# Nanobody design against a Chloroflexota JAB domain-containing protein

Target, a JAB domain-containing protein from Chloroflexota: MFDNLVTYHICRRNPFPANDALAYQYILAGNGVFIRAETHFFEALLSIAPCTVRGLASLRQHFRLKVPRIPARLLDTILADARHARRQNSDRANNGLPDDGLDEVLYQFHHHGQMVQVKKPPQRATAVSVTAVGSADAAVICDLHSHGNMPAFWSSTDDADEQSARLFAVIGKLDSEPEIRLRVGVYGYWMALPITAVFTSAGPCKDLYEEKPS

Starting nanobody, numbered sequentially along the chain: EVQLLESGGGEVQPGGSLRLSCAASGFTFDSDISSWYRQAPGKQREWVSTILSPGGISYAESVKGRFTISRDNAKNTLYLQMSSLRAEDTAVYYCAKLGSVPDGRTSTTILNLYWGQGTLVTVKP

Co-folded model of the target and the binder:
């Protein structure tokens, strides 16, 4: 059946059936609309539109990593490279950017046998953006990009680029106390995660994760 | 196979000086970024200084003007000259080297970070 790329479920009872969608599933629950997806690396269930629907079962947001957590020491590896990106990636002095900042750099955590490697894919970078060049790699557990000396935050460019079912991290303040944020993306929806949901610890970085009161 | 060995730590009075060394062996890189880090008791490890080969030098704000990083490529040795030492400089100092190699089938770069075991610097109150 060609039309199981995206599927829809009405959550009358728990537990509900296994996800039969090739890409993602919308779920109507007693407390709103949810989206879920499953990849080789994780499963996630995100709330996207809260509301009350009488007669249906309620759901909670959910994330589960299906592979071993990424060793935190690999964050030290990334920081060692990222602190010097303007020397390697932005020697074009007429880029038009005022300069006390680093270029943004994209890193990927690759599952490689029983190990995780840090890789830099081919990329185009500036002080305010970075984009991978070439095709997606199925072995990528998580994308991480650096904001250099700027705070770790999710920009509108990050939101526009981070549209797949994937894990995303951002680091910043590399000249002082580095900080990190992590989120899972599911096709245009995001859920913030504590760093320990995916990494063994925050390592050299301050985890900026906080649960927001509603 | 890669080995980094720090030396030169010890006790010193405030305002004093020390020179740390880091000898490296068994090392092959596409690029060569060498750094010093430190970790005070009960605190997280912090970056101190980096030298690119060839090229740029950078320092953490807390050590600018007091610490000087240098490198002797013939001896494959990294140095940190510390002067005007203060009590807050008390820490275990680590050298680190970043390995950067091409993935042989793509233009992707693989990164590995190598650490020494550290050398203790104590600045007496």
């Amino acid at each position: 059946m060609f039309d199981n790329l995206v599927t829809y479920h009405i959550c009358r009872r728990n537990p509900f059936p296994a996800n039969d969608a090739l890409a993602y599933q919308y779920i109507l629950a007693g407390n709103g609309v949810f989206i879920r997806a499953e990849t080789h690396f994780f499963e996630a269930l995100l709330s996207i539109a809260p509301c009350t629907v009488r007669g249906l079962a309620s759901l909670r947001q959910h994330f589960r990593l299906k592979v071993p957590r990424i060793p935190a020491r690999l964050l030290d590896t990334i920081l060692a490279d990222a602190r010097h990106a303007r020397r390697q990636n932005s020697d074009r002095a007429n880029n038009g950017l005022p300069d006390d900042g680093l270029d943004e750099v994209l890193y990927q955590f690759h599952h490689h046998g029983q190990m995780v490697q840090v890789k830099k894919p081919p990329q185009r970078a500036t002080a305010v953006s970075v984009t991978a060049v070439g095709s997606a790699d199925a072995a990528v557990i998580c994308d991480l990009h650096s904001h250099g000396n700027m705070p770790a935050f999710w920009s509108s460019t990050d939101d526009a680029d981070e549209q797949s079912a994937r894990l995303f991290a951002v680091i910043g303040k590399l000249d002082s106390e580095p900080e990190i944020r992590l989120r899972v993306g599911v096709y245009g929806y995001w859920m913030a995660l504590p760093i320990t949901a995916v990494f063994t610890s925050a390592g050299p970085c301050k985890d900026l994760y906080e649960e927001k009161p509603s | 196979e890669v080995q980094l060995l720090e030396s030169g730590g010890g006790e010193v009075q405030p305002g004093g000086s020390l020179r740390l060394s880091c000898a490296a062996s068994g090392f092959t890189f596409d690029s060569d970024i060498s750094s010093w880090y430190r970790q005070a008791p009960g605190k997280q490890r912090e970056w101190v200084s980096t030298i690119l080969s060839p090229g740029g030098i950078s320092y953490a704000e807390s050590v600018k003007g007091r610490f000087t990083i240098s490198r002797d490529n013939a001896k494959n040795t990294l140095y940190l000259q510390m002067s005007s030492l203060r009590a807050e400089d008390t820490a275990v100092y680590y050298c680190a080297k970043l390995g950067s190699v091409p993935d042989g089938r793509t233009s992707t770069t693989i990164l590995n970070l190598y650490w020494g075991q550290g050398t203790l610097v104590t600045v007496k109150p």

All structures and binding outcomes described here were computed, and none was measured.

## The helix at Asp81 and His84, and the strand at Lys119

The first design carried L98E/S107D in CDR3, where Leu98 had rested against target Ala80 and Asp81, and Ser107 against target Pro122. The pair was predicted to destabilize the complex severely. Asp107 kept the proline contact, but Glu98 put a negative charge beside target Asp81. Repulsion is the likely explanation, although neither replacement was tested alone.

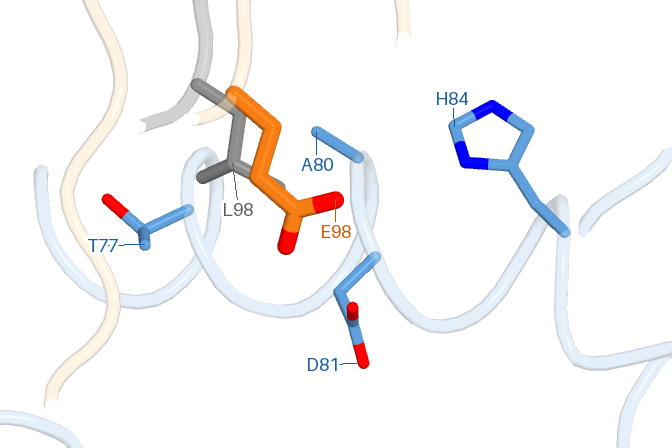
L98E near target Ala80 and Asp81, with the old side chain gray, the new one orange and target residues blue. In every panel, a dashed line is a polar contact in that particular model; the discussion ignores those that don't recur across predictions.

Again from the starting sequence, T50Y/S107H changed Ser107, at target Pro122, and CDR2's Thr50, which hydrogen-bonded to target His84. This was predicted to destabilize the complex. Tyr50 touched the histidine without that bond, His107 only grazed the target, and binder Asp103 lost its salt bridge to target Lys119. Tyrosine probably holds its hydroxyl too far out to replace threonine's.

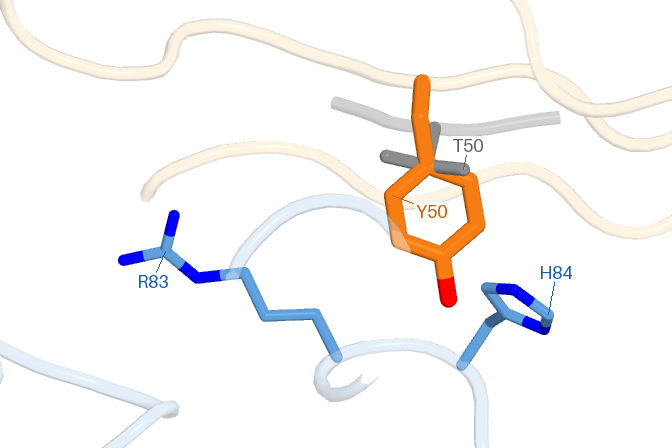
T50Y beside target Arg83 and His84.

In S58Y/I110T, CDR2's Ser58 had just brushed target His84, while CDR3's Ile110 had leaned on target Lys119. These replacements were predicted to stabilize the complex, and the design became the running best. Tyr58 packed against His84 and Thr110 against target Gln117, although the binder's Asp103 salt bridge was lost. An aromatic ring against the histidine, a polar side chain beside the polar strand residues, or both may have helped.

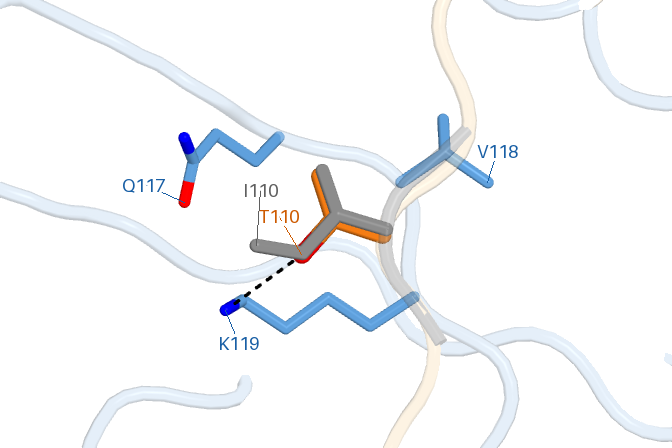
I110T alongside target Gln117, Val118 and Lys119.

## CDR1 and CDR2 around His84

I33F/G56R was built on that design. CDR1's Ile33 had lightly touched target Ala80, Asp81 and His84, and CDR2's Gly56 had no lasting contact. The prediction was a destabilized complex. Phe33 pressed on Asp81 and His84, while Arg56 found no partner. The added packing does not explain the loss.

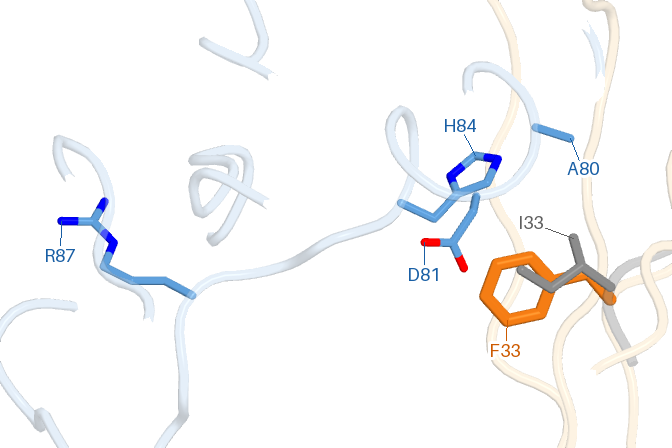
I33F facing target Ala80, Asp81 and His84.

Y58L/T106N replaced the binder's tyrosine against target His84 and a threonine at the edge of target Pro122. It was predicted to destabilize the complex relative to the running best. Both new residues kept those contacts, and binder Asp103 regained its salt bridge to target Lys119. Leucine may suit the flat histidine ring less well than tyrosine does.

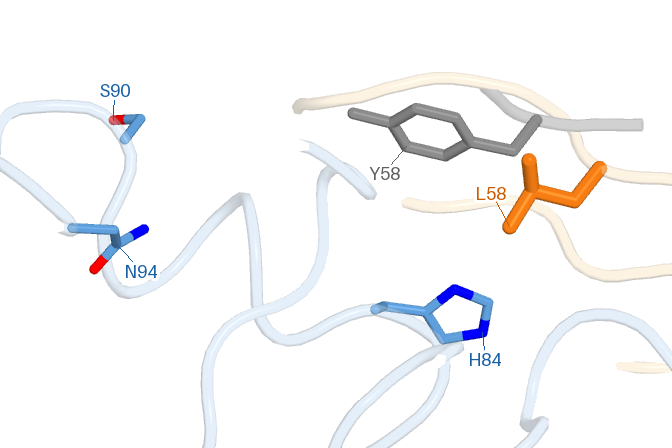
Y58L with target His84, Ser90 and Asn94.

Next came I33D/N112S, at binder residues that had only skimmed the target helix: Ile33 around Asp81, and Asn112 at Thr77. A large destabilization was predicted. The nanobody adopted a different pose, with Asp33 hydrogen-bonded to target Ser156 and Ser112 out of steady contact. A carboxylate near target Asp81 may have disfavored the original arrangement.

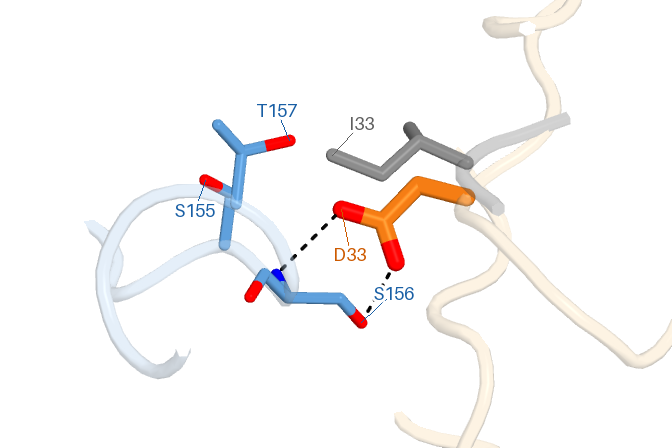
I33D near target Ser155, Ser156 and Thr157, with the old binder laid onto the new pose.

D32I/L52S altered binder Asp32, which had no steady partner, and Leu52, which lay against target His84 and Arg87. The design was predicted to destabilize the complex. Ser52 scarcely reached His84, although binder Ile33 now packed there. The short polar side chain probably gave up useful coverage of the helix.

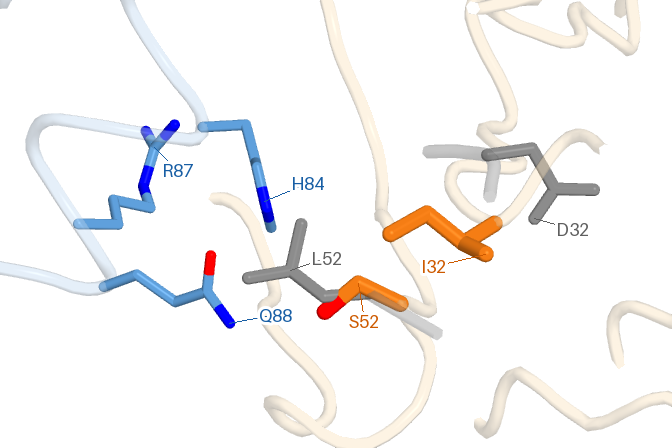
L52S and D32I with target His84, Arg87 and Gln88.

## The rim of the interface and Pro122

In S31I/I33F/N112E, binder Ser31 had made no steady contact, while Ile33 and Asn112 had grazed the target helix. Together the replacements were predicted to destabilize the complex greatly. No reliable pose emerged, so contacts cannot show which was responsible.

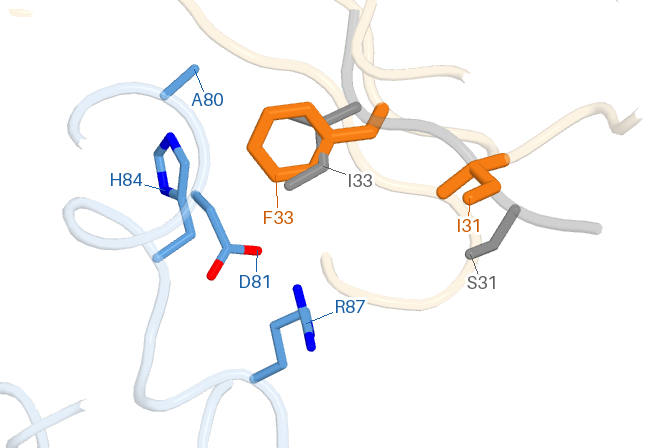
I33F and S31I laid onto the earlier design's pose, with target Ala80, Asp81 and His84.

T106I/S107N changed neighboring CDR3 residues that both lightly touched target Pro122, with Ser107 also brushing target Lys120. The complex was predicted to be strongly destabilized. The nanobody could not be placed with confidence, and such light original contacts do not explain so large an effect.

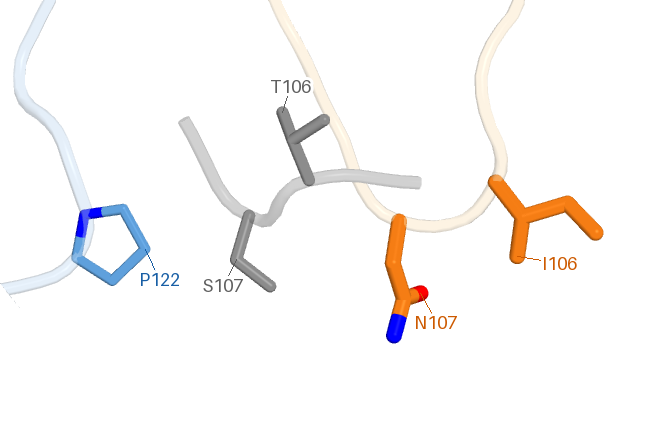
S107N and T106I laid onto the earlier design's pose, near target Pro122.

D32K/P54D/S107G combined a replacement of that same Ser107 with replacements of binder Asp32 and Pro54, neither in steady contact with the target. It was predicted to stabilize the complex and became the running best, retaining S58Y/I110T. Lys32 and Asp54 stayed unpartnered, Gly107 skimmed target Lys120 through Pro122, and binder Thr108 lost its packing against target Lys119. These contacts do not explain the gain. Glycine may have eased the CDR3 backbone into place, but its contribution was not isolated.

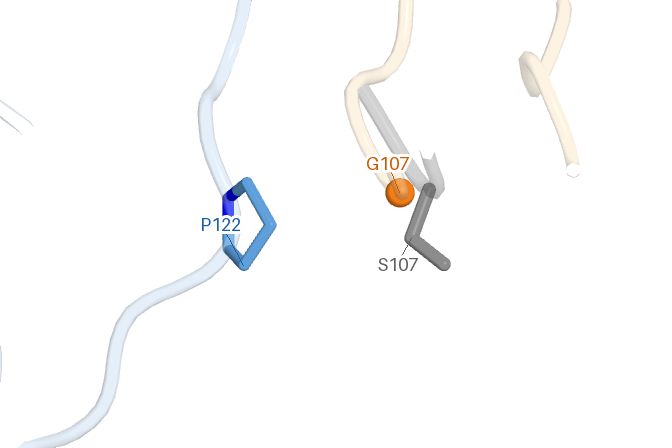
S107G next to target Pro122.

## The helix face from Ala80 to His84

T50N/L52T/L98H replaced binder Thr50 and Leu52, both on target His84, and Leu98, on target Asp81. This combination was predicted to destabilize the complex badly. The pose shifted: Thr52 still met His84 and His98 met target Ala80, but Asn50 lacked threonine's hydrogen bond. Binder Tyr58 also left the histidine, and Thr110 lost a hydrogen bond that the running best made to target Lys119. Disruption of the cluster around His84 is a plausible cause.

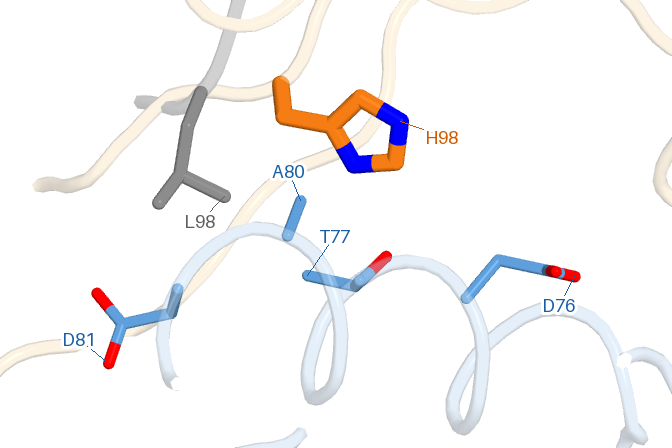
L98H beside target Thr77, Ala80 and Asp81.

With I33F/S100E, the binder residues replaced were Ile33, loosely touching the helix, and Ser100, which had no regular partner. The predicted result was a greatly destabilized complex. Phe33 packed against target Ala80, Asp81 and His84, while Glu100 came close to Asp81. Binder Lys32 gained a salt bridge to that aspartate but also approached target Lys120. Like-charge repulsion, the ring's bulk or both may have outweighed the new contacts.

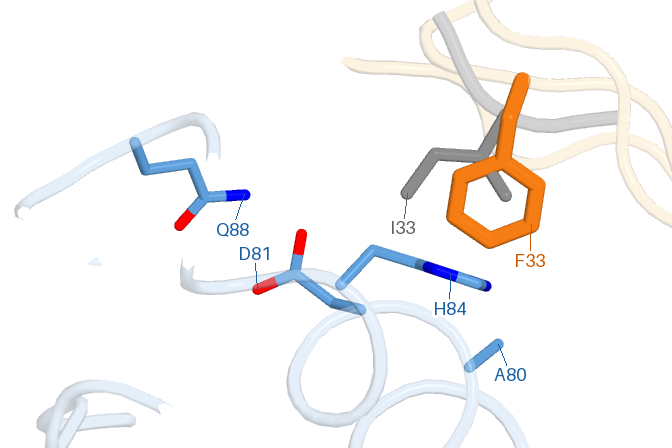
I33F with target Ala80, Asp81, His84 and Gln88.

I33Y/L98G changed the same lightly engaged isoleucine and the binder leucine on target Asp81. It was predicted to destabilize the complex by a wide margin. Tyr33 reached target Ala80, Gly98 made no lasting contact, and the pose shifted. Binder Thr50 and Tyr58 both left target His84, and new packing elsewhere, including Tyr58 on target Arg83, apparently could not compensate.

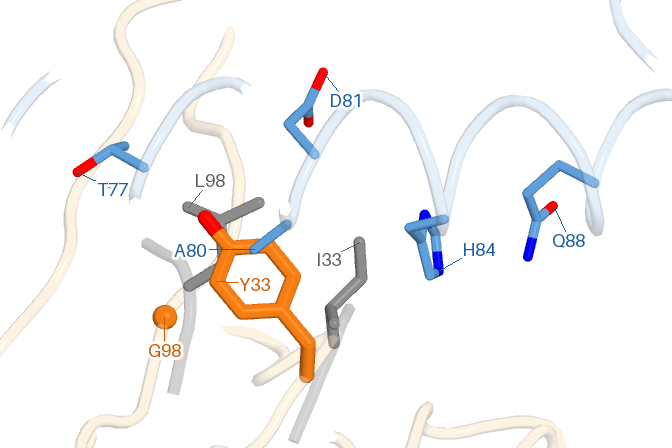
I33Y and L98G opposite target Ala80, Asp81 and His84.

## CDR3 between strand and helix, and its neighbors

T109Q/L111Y/L113N involved closely engaged CDR3 residues. Thr109 and Leu111 made backbone hydrogen bonds to target Lys120 and Val118, respectively. Leu111 also nestled among target Asp81, Tyr107, Val118 and Lys120, while Leu113 covered target Asp76, Thr77 and Ala80. Severe destabilization was predicted, with no dependable pose. Tyrosine may have been too large for that niche, and asparagine too polar for the helix surface.

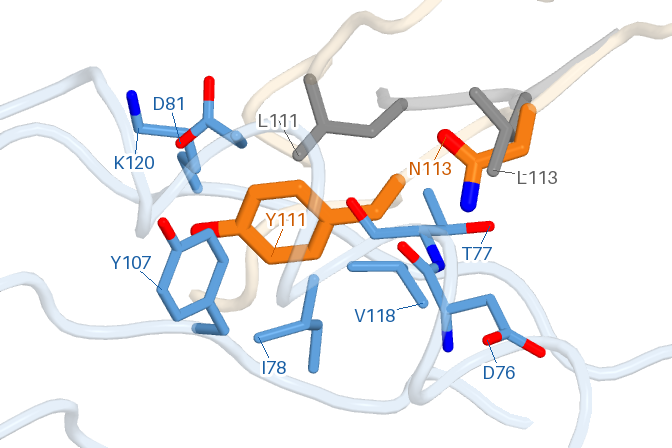
L111Y and L113N laid onto the earlier design's pose, with target Thr77, Asp81, Tyr107 and Val118.

L52F/L98I/L113D replaced the binder leucines on target His84, on Asp81 and around Thr77, respectively. These were predicted to destabilize the complex. Phe52 spread across target Arg83, His84 and Arg87, and Ile98 moved to Thr77. Asp113 formed a salt bridge to target Arg73 and a hydrogen bond to Thr77. However, binder Thr50 and Tyr58 lost hold of His84, which probably cost more than the new interactions returned.

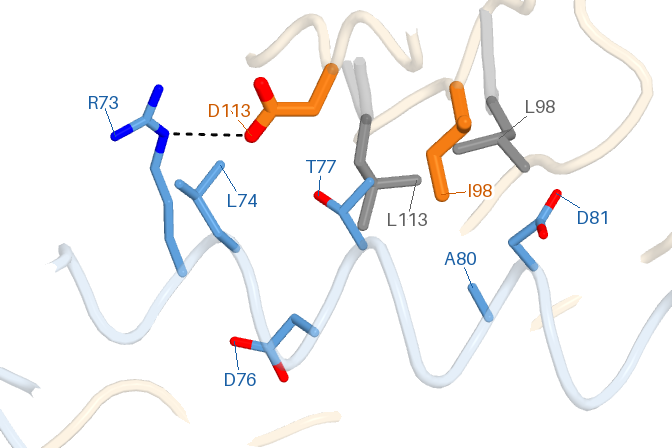
L113D and L98I near target Arg73, Thr77 and Asp81.

I33V/T108S trimmed binder Ile33, at the fringe of the helix, and Thr108, which rested on target Pro121. Predicted stability was essentially unchanged, and the running best was kept. Val33 grazed target Ala80, Ser108 packed against target Lys119, and binder Thr110 lost its hydrogen bond to that lysine. Smaller, similar side chains seemed tolerable here, at least together.

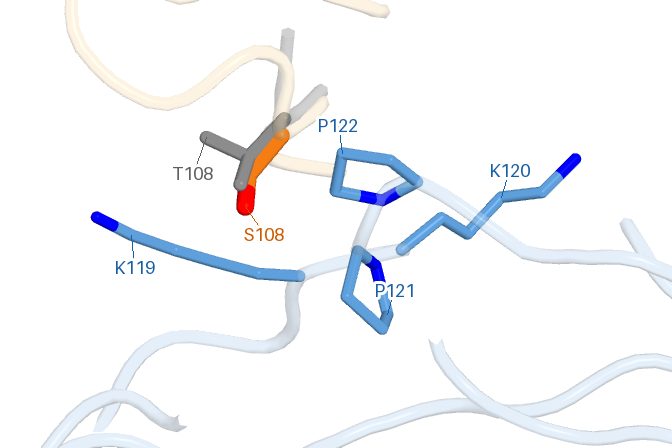
T108S along target Lys119, Lys120, Pro121 and Pro122.

K32I/L52S/D54G changed binder Leu52, on target His84, along with the unpartnered Lys32 and Asp54. The complex was predicted to be destabilized. None of the new residues held a steady contact, though binder Ile33 moved against His84. As in the earlier design containing L52S, lost leucine packing is a likely reason, but both designs also had isoleucine at binder position 32.

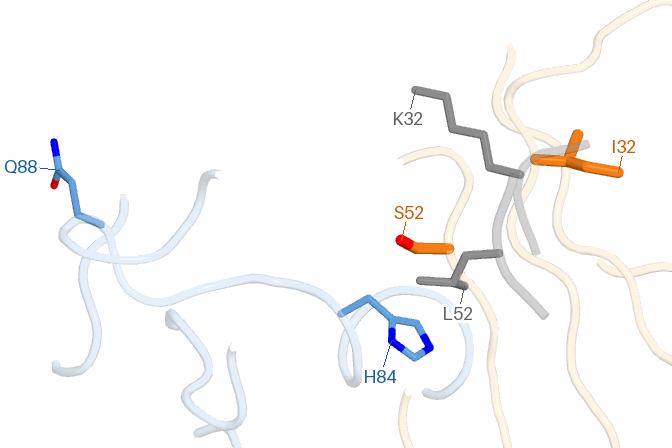
L52S and K32I with target His84 and Gln88.

I33R/T109I/L111E replaced binder Ile33, which brushed the helix, and Thr109 and Leu111, which paired with the target strand. The design was predicted to destabilize the complex drastically. In a different pose, Arg33 formed a salt bridge to target Glu104, Ile109 had no steady partner, and Glu111 lay near the like-charged target Asp158. Leucine's niche, bordered by target Asp81, was probably a poor home for a carboxylate.

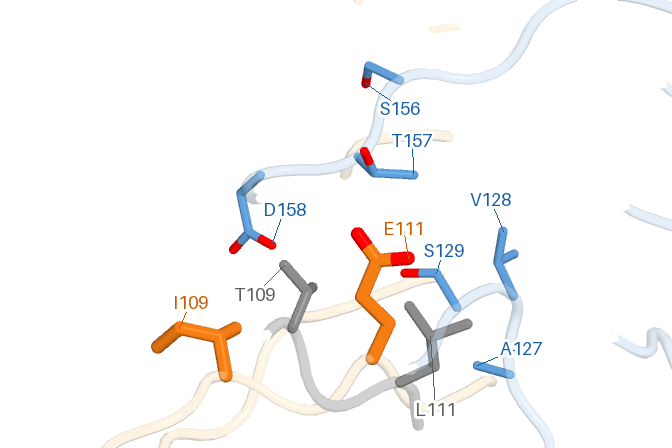
L111E and T109I with target Val128, Ser156 and Asp158, the old binder laid onto the new pose.

## The interface as a whole

The best design overall carried D32K/P54D/S58Y/S107G/I110T and was predicted to stabilize the complex greatly relative to the start, with a confidently modelled interface.

Its sequence: EVQLLESGGGEVQPGGSLRLSCAASGFTFDSKISSWYRQAPGKQREWVSTILSDGGIYYAESVKGRFTISRDNAKNTLYLQMSSLRAEDTAVYYCAKLGSVPDGRTGTTTLNLYWGQGTLVTVKP

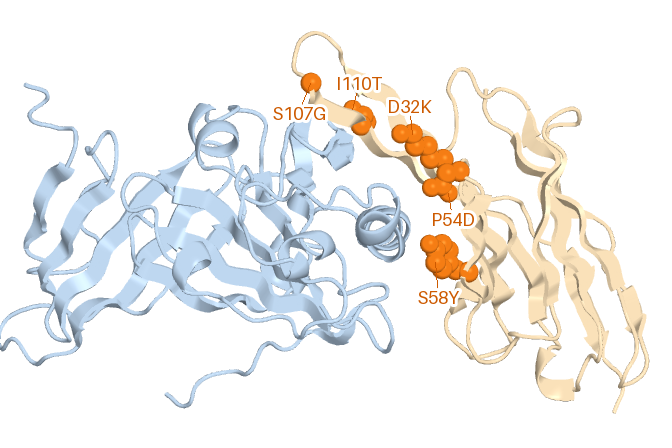
The final complex, with the target pale blue, the binder pale orange and side chains that differ from the start as orange spheres.

The predictions favor a binder that surrounds target His84, with a short hydrogen-bonding Thr50, a hydrophobic Leu52, and aromatic Trp47 and Tyr58. Trp47 was never varied, so its role rests on the modelled contacts alone. Further along the target helix, they favor uncharged aliphatic side chains: binder Leu98 on Asp81, and binder Leu113 over Asp76, Thr77 and Ala80.

At the target strand, the favored arrangement keeps the backbone pairing of binder Thr109 and Leu111, with the leucine tucked between strand and helix. A small polar Thr110 meets target Gln117 and Lys119, and a small residue at binder position 108 lies alongside. Binder Lys32, Asp54 and Gly107 are favored only as a set.

The predictions argue against acidic residues near target Asp81, at binder positions 33, 98, 100 and 111. They also disfavor designs with bulky residues at 33, serine at 52, or new contacts gained at the expense of those around target His84. Because every design combined replacements, these preferences are inferences from recurring patterns.